# Nanobody recognition of a bacteriocin immunity protein

The target was a bacteriocin immunity protein from Lactiplantibacillus pentosus, possibly a single domain of it. Its site was largely helical, combining Thr7, Gln10 and Leu11 with a stretch running from Thr68 to Lys87.

Target sequence: MDADAETLEQLIETAYQELVDNQQSISYKNGLKRMIHELRNGKGTQFVMIDLYHNFRENDMVPVMLPTNNQKLYQYTWHMLLLLREKELKNRHLISQLAETPTIFDPYL

Starting nanobody: QVQLVETGGGLVQPGGSLRLSCTASGFTSDNLLATWYRQAPGKQRELVAVIVDVGDSANYTDSVRGRFTISRDNTKNMVYLQMNSLKPEDTAVYYCNVFNANSWGQGTQVTVSS

Here is the predicted structure of the unmutated complex.
Amino acid sequence: MDADAETLEQLIETAYQELVDNQQSISYKNGLKRMIHELRNGKGTQFVMIDLYHNFRENDMVPVMLPTNNQKLYQYTWHMLLLLREKELKNRHLISQLAETPTIFDPYL
Amino acid sequence: QVQLVETGGGLVQPGGSLRLSCTASGFTSDNLLATWYRQAPGKQRELVAVIVDVGDSANYTDSVRGRFTISRDNTKNMVYLQMNSLKPEDTAVYYCNVFNANSWGQGTQVTVSS
Repeated sequence: MDADAETLEQLIETAYQELVDNQQSISYKNGLKRMIHELRNGKGTQFVMIDLYHNFRENDMVPVMLPTNNQKLYQYTWHMLLLLREKELKNRHLISQLAETPTIFDPYL
Repeated sequence: QVQLVETGGGLVQPGGSLRLSCTASGFTSDNLLATWYRQAPGKQRELVAVIVDVGDSANYTDSVRGRFTISRDNTKNMVYLQMNSLKPEDTAVYYCNVFNANSWGQGTQVTVSS
């Protein structure tokens, strides 16, 4: 878990630093900063990844139009949520929170 | 345009091993997010493994964790999947993908049968 959290924090930080004011939604950028804070305060990585996906969706981000590190963050988040969805089918604990997260078909592709 | 070629599949008995290779051509990024997927007959394509350049972090679907290892060699633009302790349920066509590829390769067939 710590290695996953460190990986996610580094991915979010590089994505955040890549964003240029006036070229991306300020709400999207502020969302990334908030999620770094959440990770540092110990929020579970699975919940932060759900928040990240919603930050993309709620700000109408078009993944192919994002700068490179933001695209990498999107792809990482998408793949990790696929793995989480498989795991949670047995648990059903997070299934409602995952309802609007990606399935195997991602419109980015 | 990135082109992906998967190789290394074959027929193997349960408990056996295979090493799959993925060659990405036309792609120049030094630090990649790379994946392996598989698709068994009559099933949806599923994610098997993902690796990202940050810390060489690798993650796996639960059914292969501890048996499969994804790795990469950026100097050769290669992505690998080492598959150990193979089971009949691992039978599928395996596909790789890499960051910024917008297409799939033909895949490589893995068949685990006695």

Numbering is sequential along each chain and follows no antibody scheme. All structures and outcomes reflect a prediction model's view of the interface, and none was measured in a laboratory.

Initially, the binder's Thr35, Tyr37, Leu47 and Val50 surrounded target His79, while its complementarity-determining regions (CDRs) covered the neighbouring surface. Each trial was compared with the parent, the best design up to that point.

## The CDR2 contacts

Trial 1 modelled aspartate in place of binder Asn59, which appeared to impair binding severely. Asparagine had packed against target Met80, whereas the variant could not be placed with confidence. The two side chains are similar in shape, so the likely problem was a negative charge beside nonpolar Met80 and acidic Asp4.

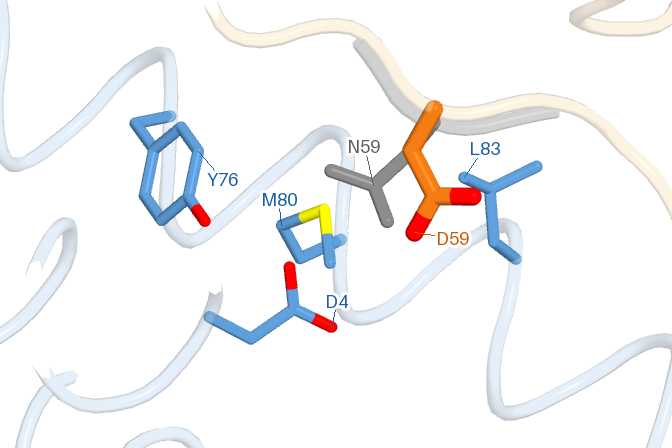
Aspartate in place of Asn59, laid onto the parent's pose near target Asp4, Tyr76, Met80 and Leu83, with the old side chain gray, the new one orange and target residues blue. Here and below, any dashes link polar atoms that lie close in one sampled model; a bond that most other predictions lack is treated as absent in the text.

Trial 2 put serine in place of binder Asp53 and leucine in place of Val54, and per the model, recognition probably suffered greatly. Asp53 had formed a salt bridge with target Lys72, and Val54 had rested on Thr7, Gln10 and Leu11. No reliable pose remained. Loss of the charge pair or crowding by leucine could have been responsible.

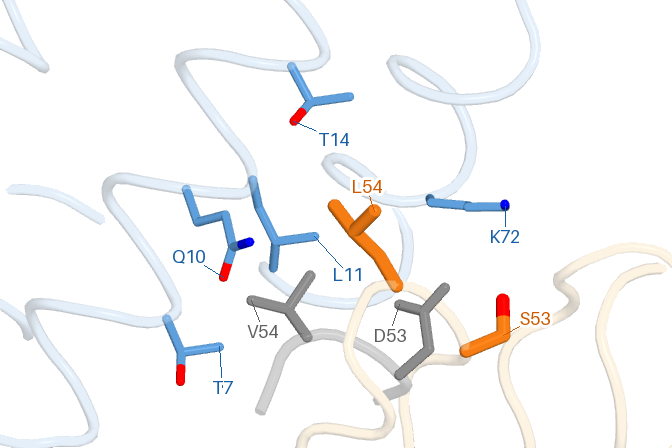
Serine in place of Asp53 and leucine in place of Val54, with target Thr7, Gln10, Leu11, Thr14 and Lys72.

In trial 3, phenylalanine in place of binder Asn59 amounted to a large downgrade in predicted binding. Aromatic rings often pack well on methionine, yet this variant had no dependable pose against target Met80. Together with the aspartate result, this suggested a preference for a modest, neutral side chain.

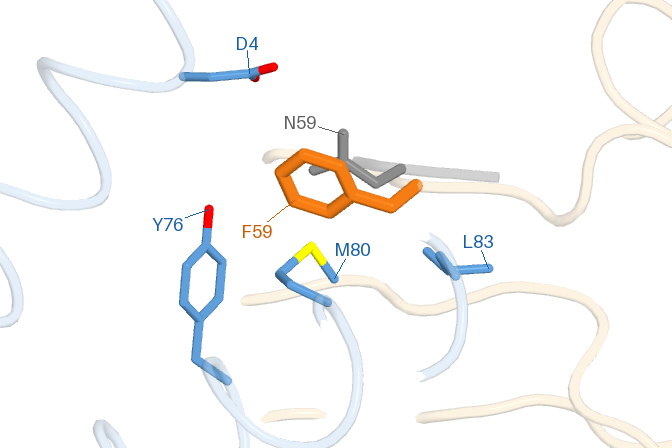
Phenylalanine in place of Asn59, with target Asp4, Tyr76, Met80 and Leu83.

## The loops around Thr68, Lys72 and Gln75

Trial 4 modelled aspartate in place of binder Asn31 and alanine in place of Ser57, and binding appeared to weaken. Position 31, previously without a steady contact, now packed on target Thr68. Ala57 kept serine's contact with Thr7, and binder Asn59 additionally reached target Leu83. These contacts did not explain the decline, although the added charge or the lost hydroxyl may have carried a cost.

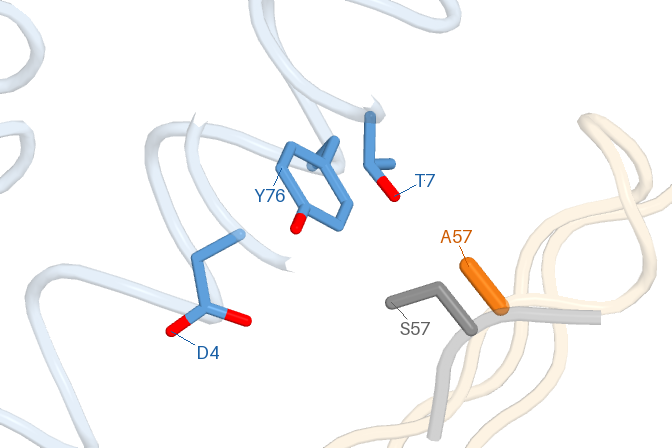
Alanine in place of Ser57, with target Asp4, Thr7 and Tyr76.

Trial 5 combined aspartate in place of binder Thr35 with leucine in place of Phe99, which the model judged far less likely to recognise the target. Thr35 had packed on target His79, and Phe99 on Thr68, Gln71, Lys72 and Gln75. The variant's placement was uncertain. Burying a carboxylate beside His79 was a plausible penalty, but neither mutation was tested alone.

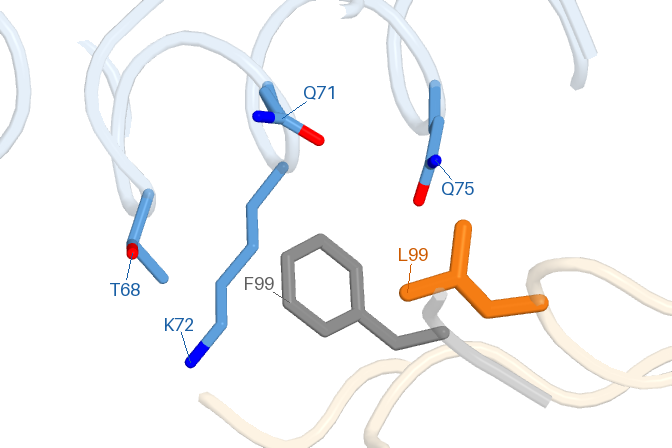
Leucine in place of Phe99, with target Thr68, Gln71, Lys72 and Gln75.

In trial 6, phenylalanine in place of binder Asp53, again with leucine in place of Phe99, was a steep downgrade in computed binding. No convincing complex emerged. Like serine before it, phenylalanine could not form the salt bridge to target Lys72, which offered a common explanation for both results without isolating it.

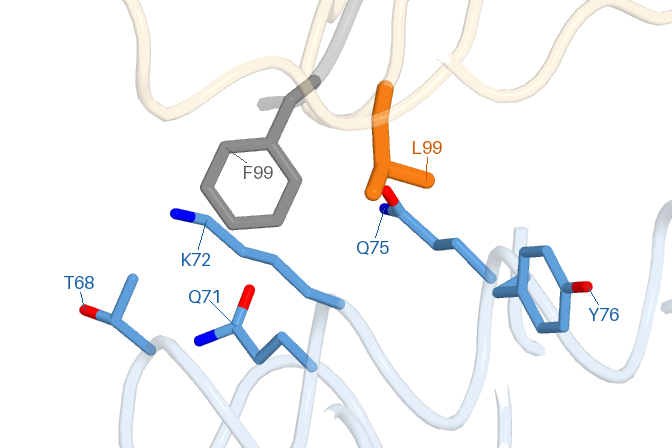
Leucine in place of Phe99, with target Thr68, Gln71, Lys72, Gln75 and Tyr76.

## The surface formed by Tyr76 and His79

Trial 7 modelled tyrosine in place of binder Leu33, and binding appeared greatly impaired. Leucine had lain against target Gln75 and Tyr76, but with tyrosine the model found no pose it could trust. As this mutation stood alone, it suggested that a long, rigid ring fitted poorly in the space leucine had filled.

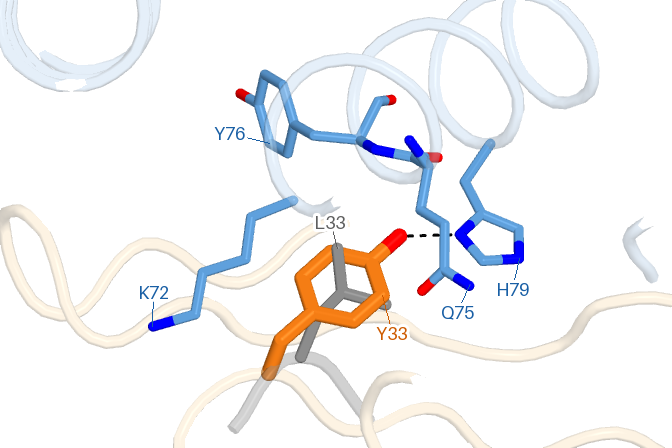
Tyrosine in place of Leu33, with target Lys72, Gln75, Tyr76 and His79.

Trial 8 paired isoleucine in place of binder Val50 with phenylalanine in place of Asn59, and predicted recognition fell sharply. The parent residues had touched target His79 and Met80, respectively, and the variant lacked a settled position. Phe59 had already had this effect alone, so little could be inferred about isoleucine.

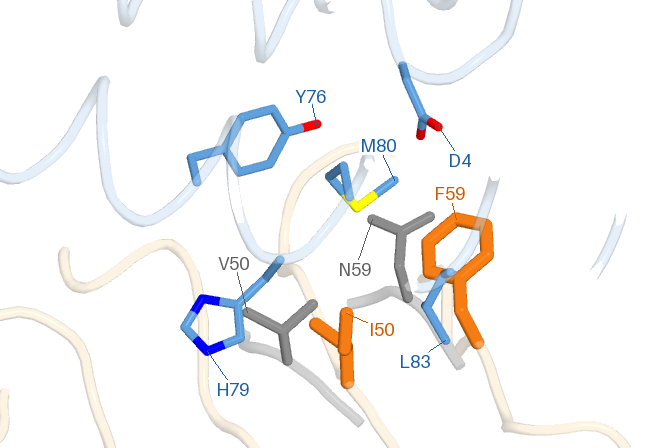
Isoleucine in place of Val50 and phenylalanine in place of Asn59, with target Asp4, Tyr76, His79, Met80 and Leu83.

In trial 9, glutamine in place of binder Asn31 and arginine in place of Val50 made a major downgrade in modelled binding. The complex could not be predicted reliably. Asn31 had made no lasting contact, whereas Val50 had packed on target His79. Suspicion therefore fell on arginine, a long, charged side chain in a closely packed region.

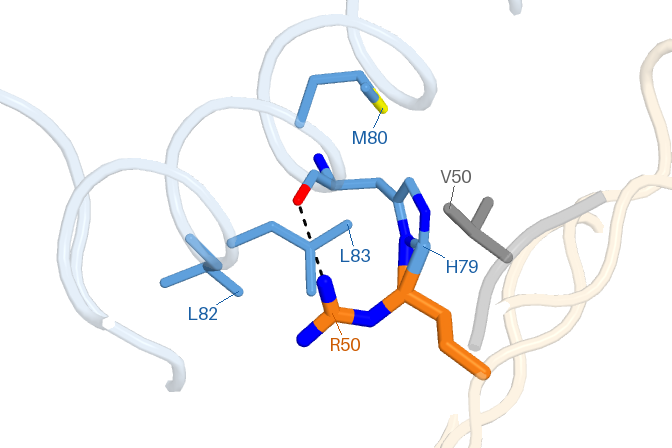
Arginine in place of Val50, with target His79, Met80, Leu82 and Leu83.

Trial 10 modelled glutamine in place of binder Leu33 and glycine in place of Val52, which appeared to damage binding badly. Both original residues had packed on target Tyr76, with leucine also meeting Gln75 and valine Lys72. The variant had no credible pose, perhaps because nonpolar cover for the tyrosine was withdrawn at both positions.

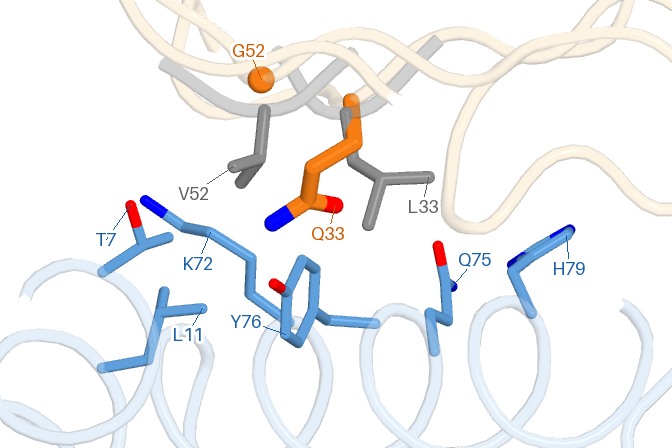
Glutamine in place of Leu33 and glycine in place of Val52, laid onto the parent's pose near target Thr7, Leu11, Lys72, Gln75, Tyr76 and His79.

## The CDR1 loop

Trial 11 put serine in place of binder Asp30 and aspartate in place of Leu32, and per the model, recognition probably improved. Neither original residue had touched the target consistently. Ser30 still did not, but Asp32 grazed target Lys72, and binder Asn59 gained a hydrogen bond to target Asp4. Moving the loop's negative charge toward the lysine may have helped, although no salt bridge was seen and the mutations were not separated. This variant became the parent.

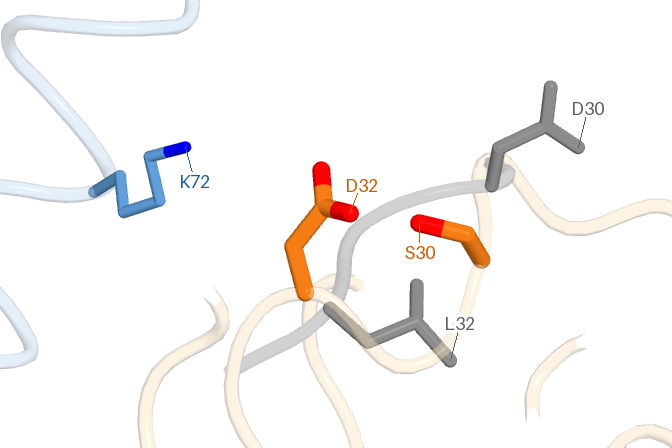
Serine in place of Asp30 and aspartate in place of Leu32, with target Lys72.

In trial 12, alanine in place of binder Ser29 was an upgrade in predicted binding. Neither residue made a steady contact with the target, so the contacts offered no explanation. An indirect effect on loop shape was possible. The mutation was carried forward.

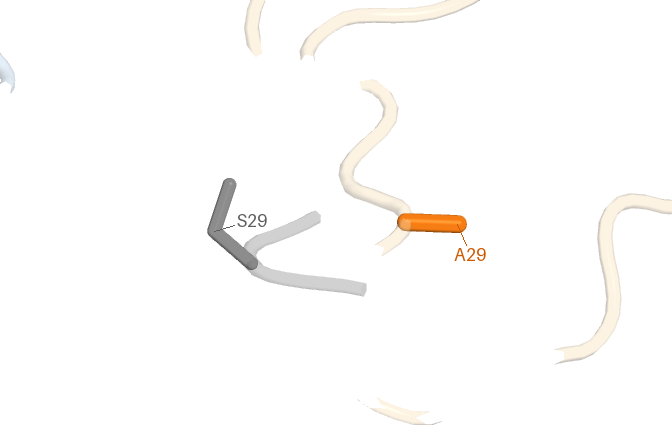
Alanine in place of Ser29, with the old binder laid onto the new pose and no target residue close enough to be drawn.

Trial 13 modelled valine in place of binder Leu33 and threonine in place of Ala58, and binding appeared much weaker. No well-supported pose was obtained. Ala58 had lacked a regular contact, while Leu33 had packed on target Gln75 and Tyr76. Valine may have been too short to reach them, though an effect of threonine could not be excluded.

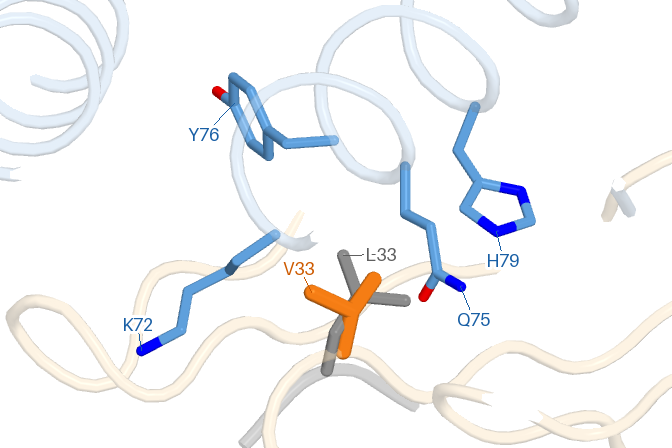
Valine in place of Leu33, with target Lys72, Gln75, Tyr76 and His79.

## CDR3 and its partners along the helix

Trial 14 put leucine in place of binder Phe99 and glutamine in place of Asn100, which the model indicated probably enhanced recognition. Leu99 kept target Gln71 and Lys72 but gave up Thr68 and Gln75. Where Asn100 had only brushed Gln71, the longer Gln100 also lightly touched those two vacated residues. Binder Leu33 gained packing on target Lys72. The pair may have shared this surface more comfortably, and both were retained.

Leu99 was thus acceptable in this setting. That pointed toward Asp35 and Phe53 as the liabilities in trials 5 and 6, although the parent had since changed.

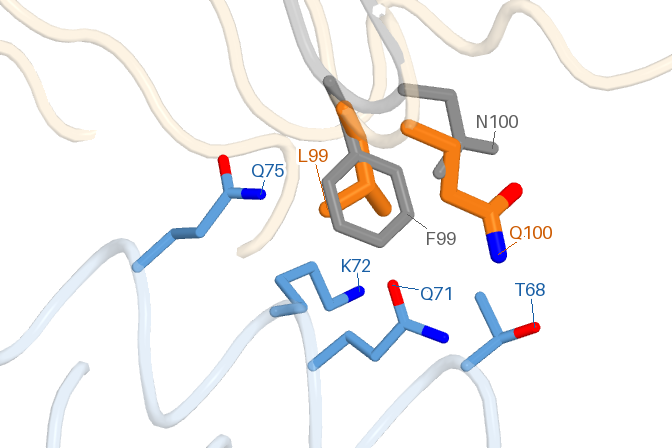
Leucine in place of Phe99 and glutamine in place of Asn100, with target Thr68, Gln71, Lys72 and Gln75.

In trial 15, methionine in place of binder Leu33 and glutamine in place of Leu99 were a large downgrade in expected binding. Met33 kept target Gln75 and Tyr76 but lost Lys72, while Gln99 kept Lys72 but lost Gln71. The two leucines had probably enclosed the lysine's hydrocarbon stem better than these flexible replacements did. The parent was unchanged.

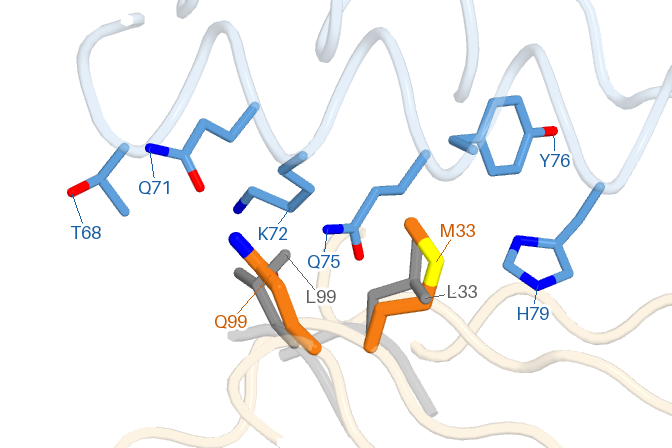
Methionine in place of Leu33 and glutamine in place of Leu99, with target Thr68, Gln71, Lys72, Gln75, Tyr76 and His79.

Trial 16 modelled phenylalanine in place of binder Asn59 and histidine in place of Gln100, and binding appeared strongly impaired. Phe59 extended the contact with target Met80 to Asp4 and Tyr76. His100 replaced glutamine's light contacts with packing on Thr68 and a hydrogen bond to Gln71, and binder Ser57 gained a hydrogen bond to target Thr7. The richer contacts did not account for the result, which nevertheless agreed with the earlier Phe59 variants.

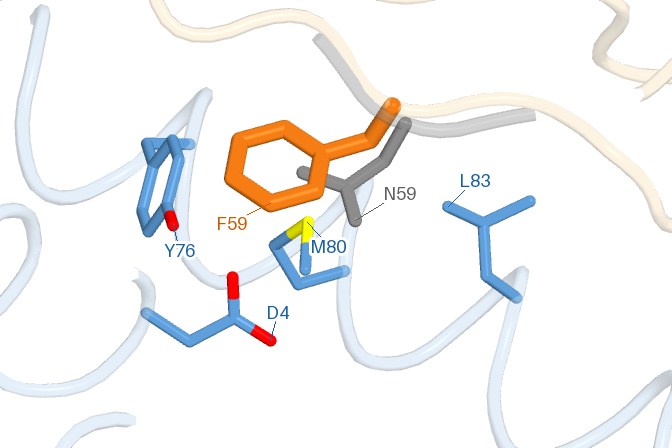
Phenylalanine in place of Asn59, with target Asp4, Tyr76, Met80 and Leu83.

## The assembled interface

The best design came from trial 14 and differed from the start by Ala29, Ser30, Asp32, Leu99 and Gln100. Its predicted binding was far better, and its interface was modelled with confidence.

Final nanobody: QVQLVETGGGLVQPGGSLRLSCTASGFTASNDLATWYRQAPGKQRELVAVIVDVGDSANYTDSVRGRFTISRDNTKNMVYLQMNSLKPEDTAVYYCNVLQANSWGQGTQVTVSS

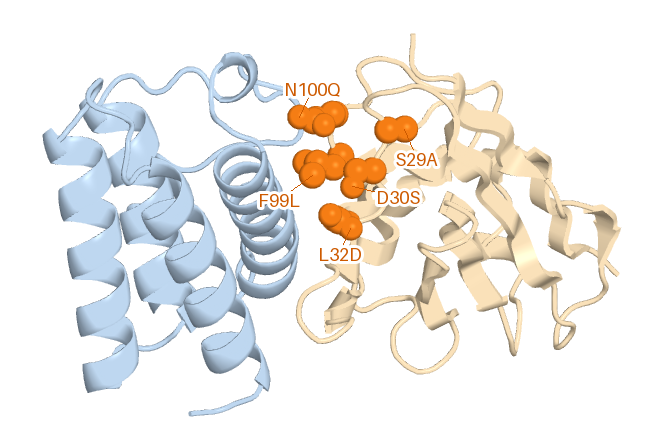
The whole final complex, with the target pale blue, the binder pale orange and side chains that differ from the start as orange spheres.

## What the target wants from a binder

The predictions favoured preserving the core around target His79: compact, uncharged residues at binder positions 35 and 50, a hydrogen bond from Tyr37, and Leu47 extending to target Leu82 and Leu83. Binder Thr61 also hydrogen-bonded to target Glu86. Positions 37, 47 and 61 were never varied, so their importance rested on contacts alone.

Target Lys72 appeared to want an acidic partner at binder position 53, with aliphatic packing from Leu33, Val52 and Leu99. Every replacement of Leu33 fared much worse, though only tyrosine was tested alone. Binder Val54 and Ser57 covered the region around target Thr7, and neutral Asn59 suited Met80.

The predictions argued against aspartate or phenylalanine at binder position 59 and tyrosine at 33, and less directly against charge at 35 or 50 or loss of the acid at 53. They favoured modest changes at the rim, namely Ala29, Ser30 with Asp32, and Leu99 with Gln100. Additional contacts were not in themselves a sign of better predicted binding.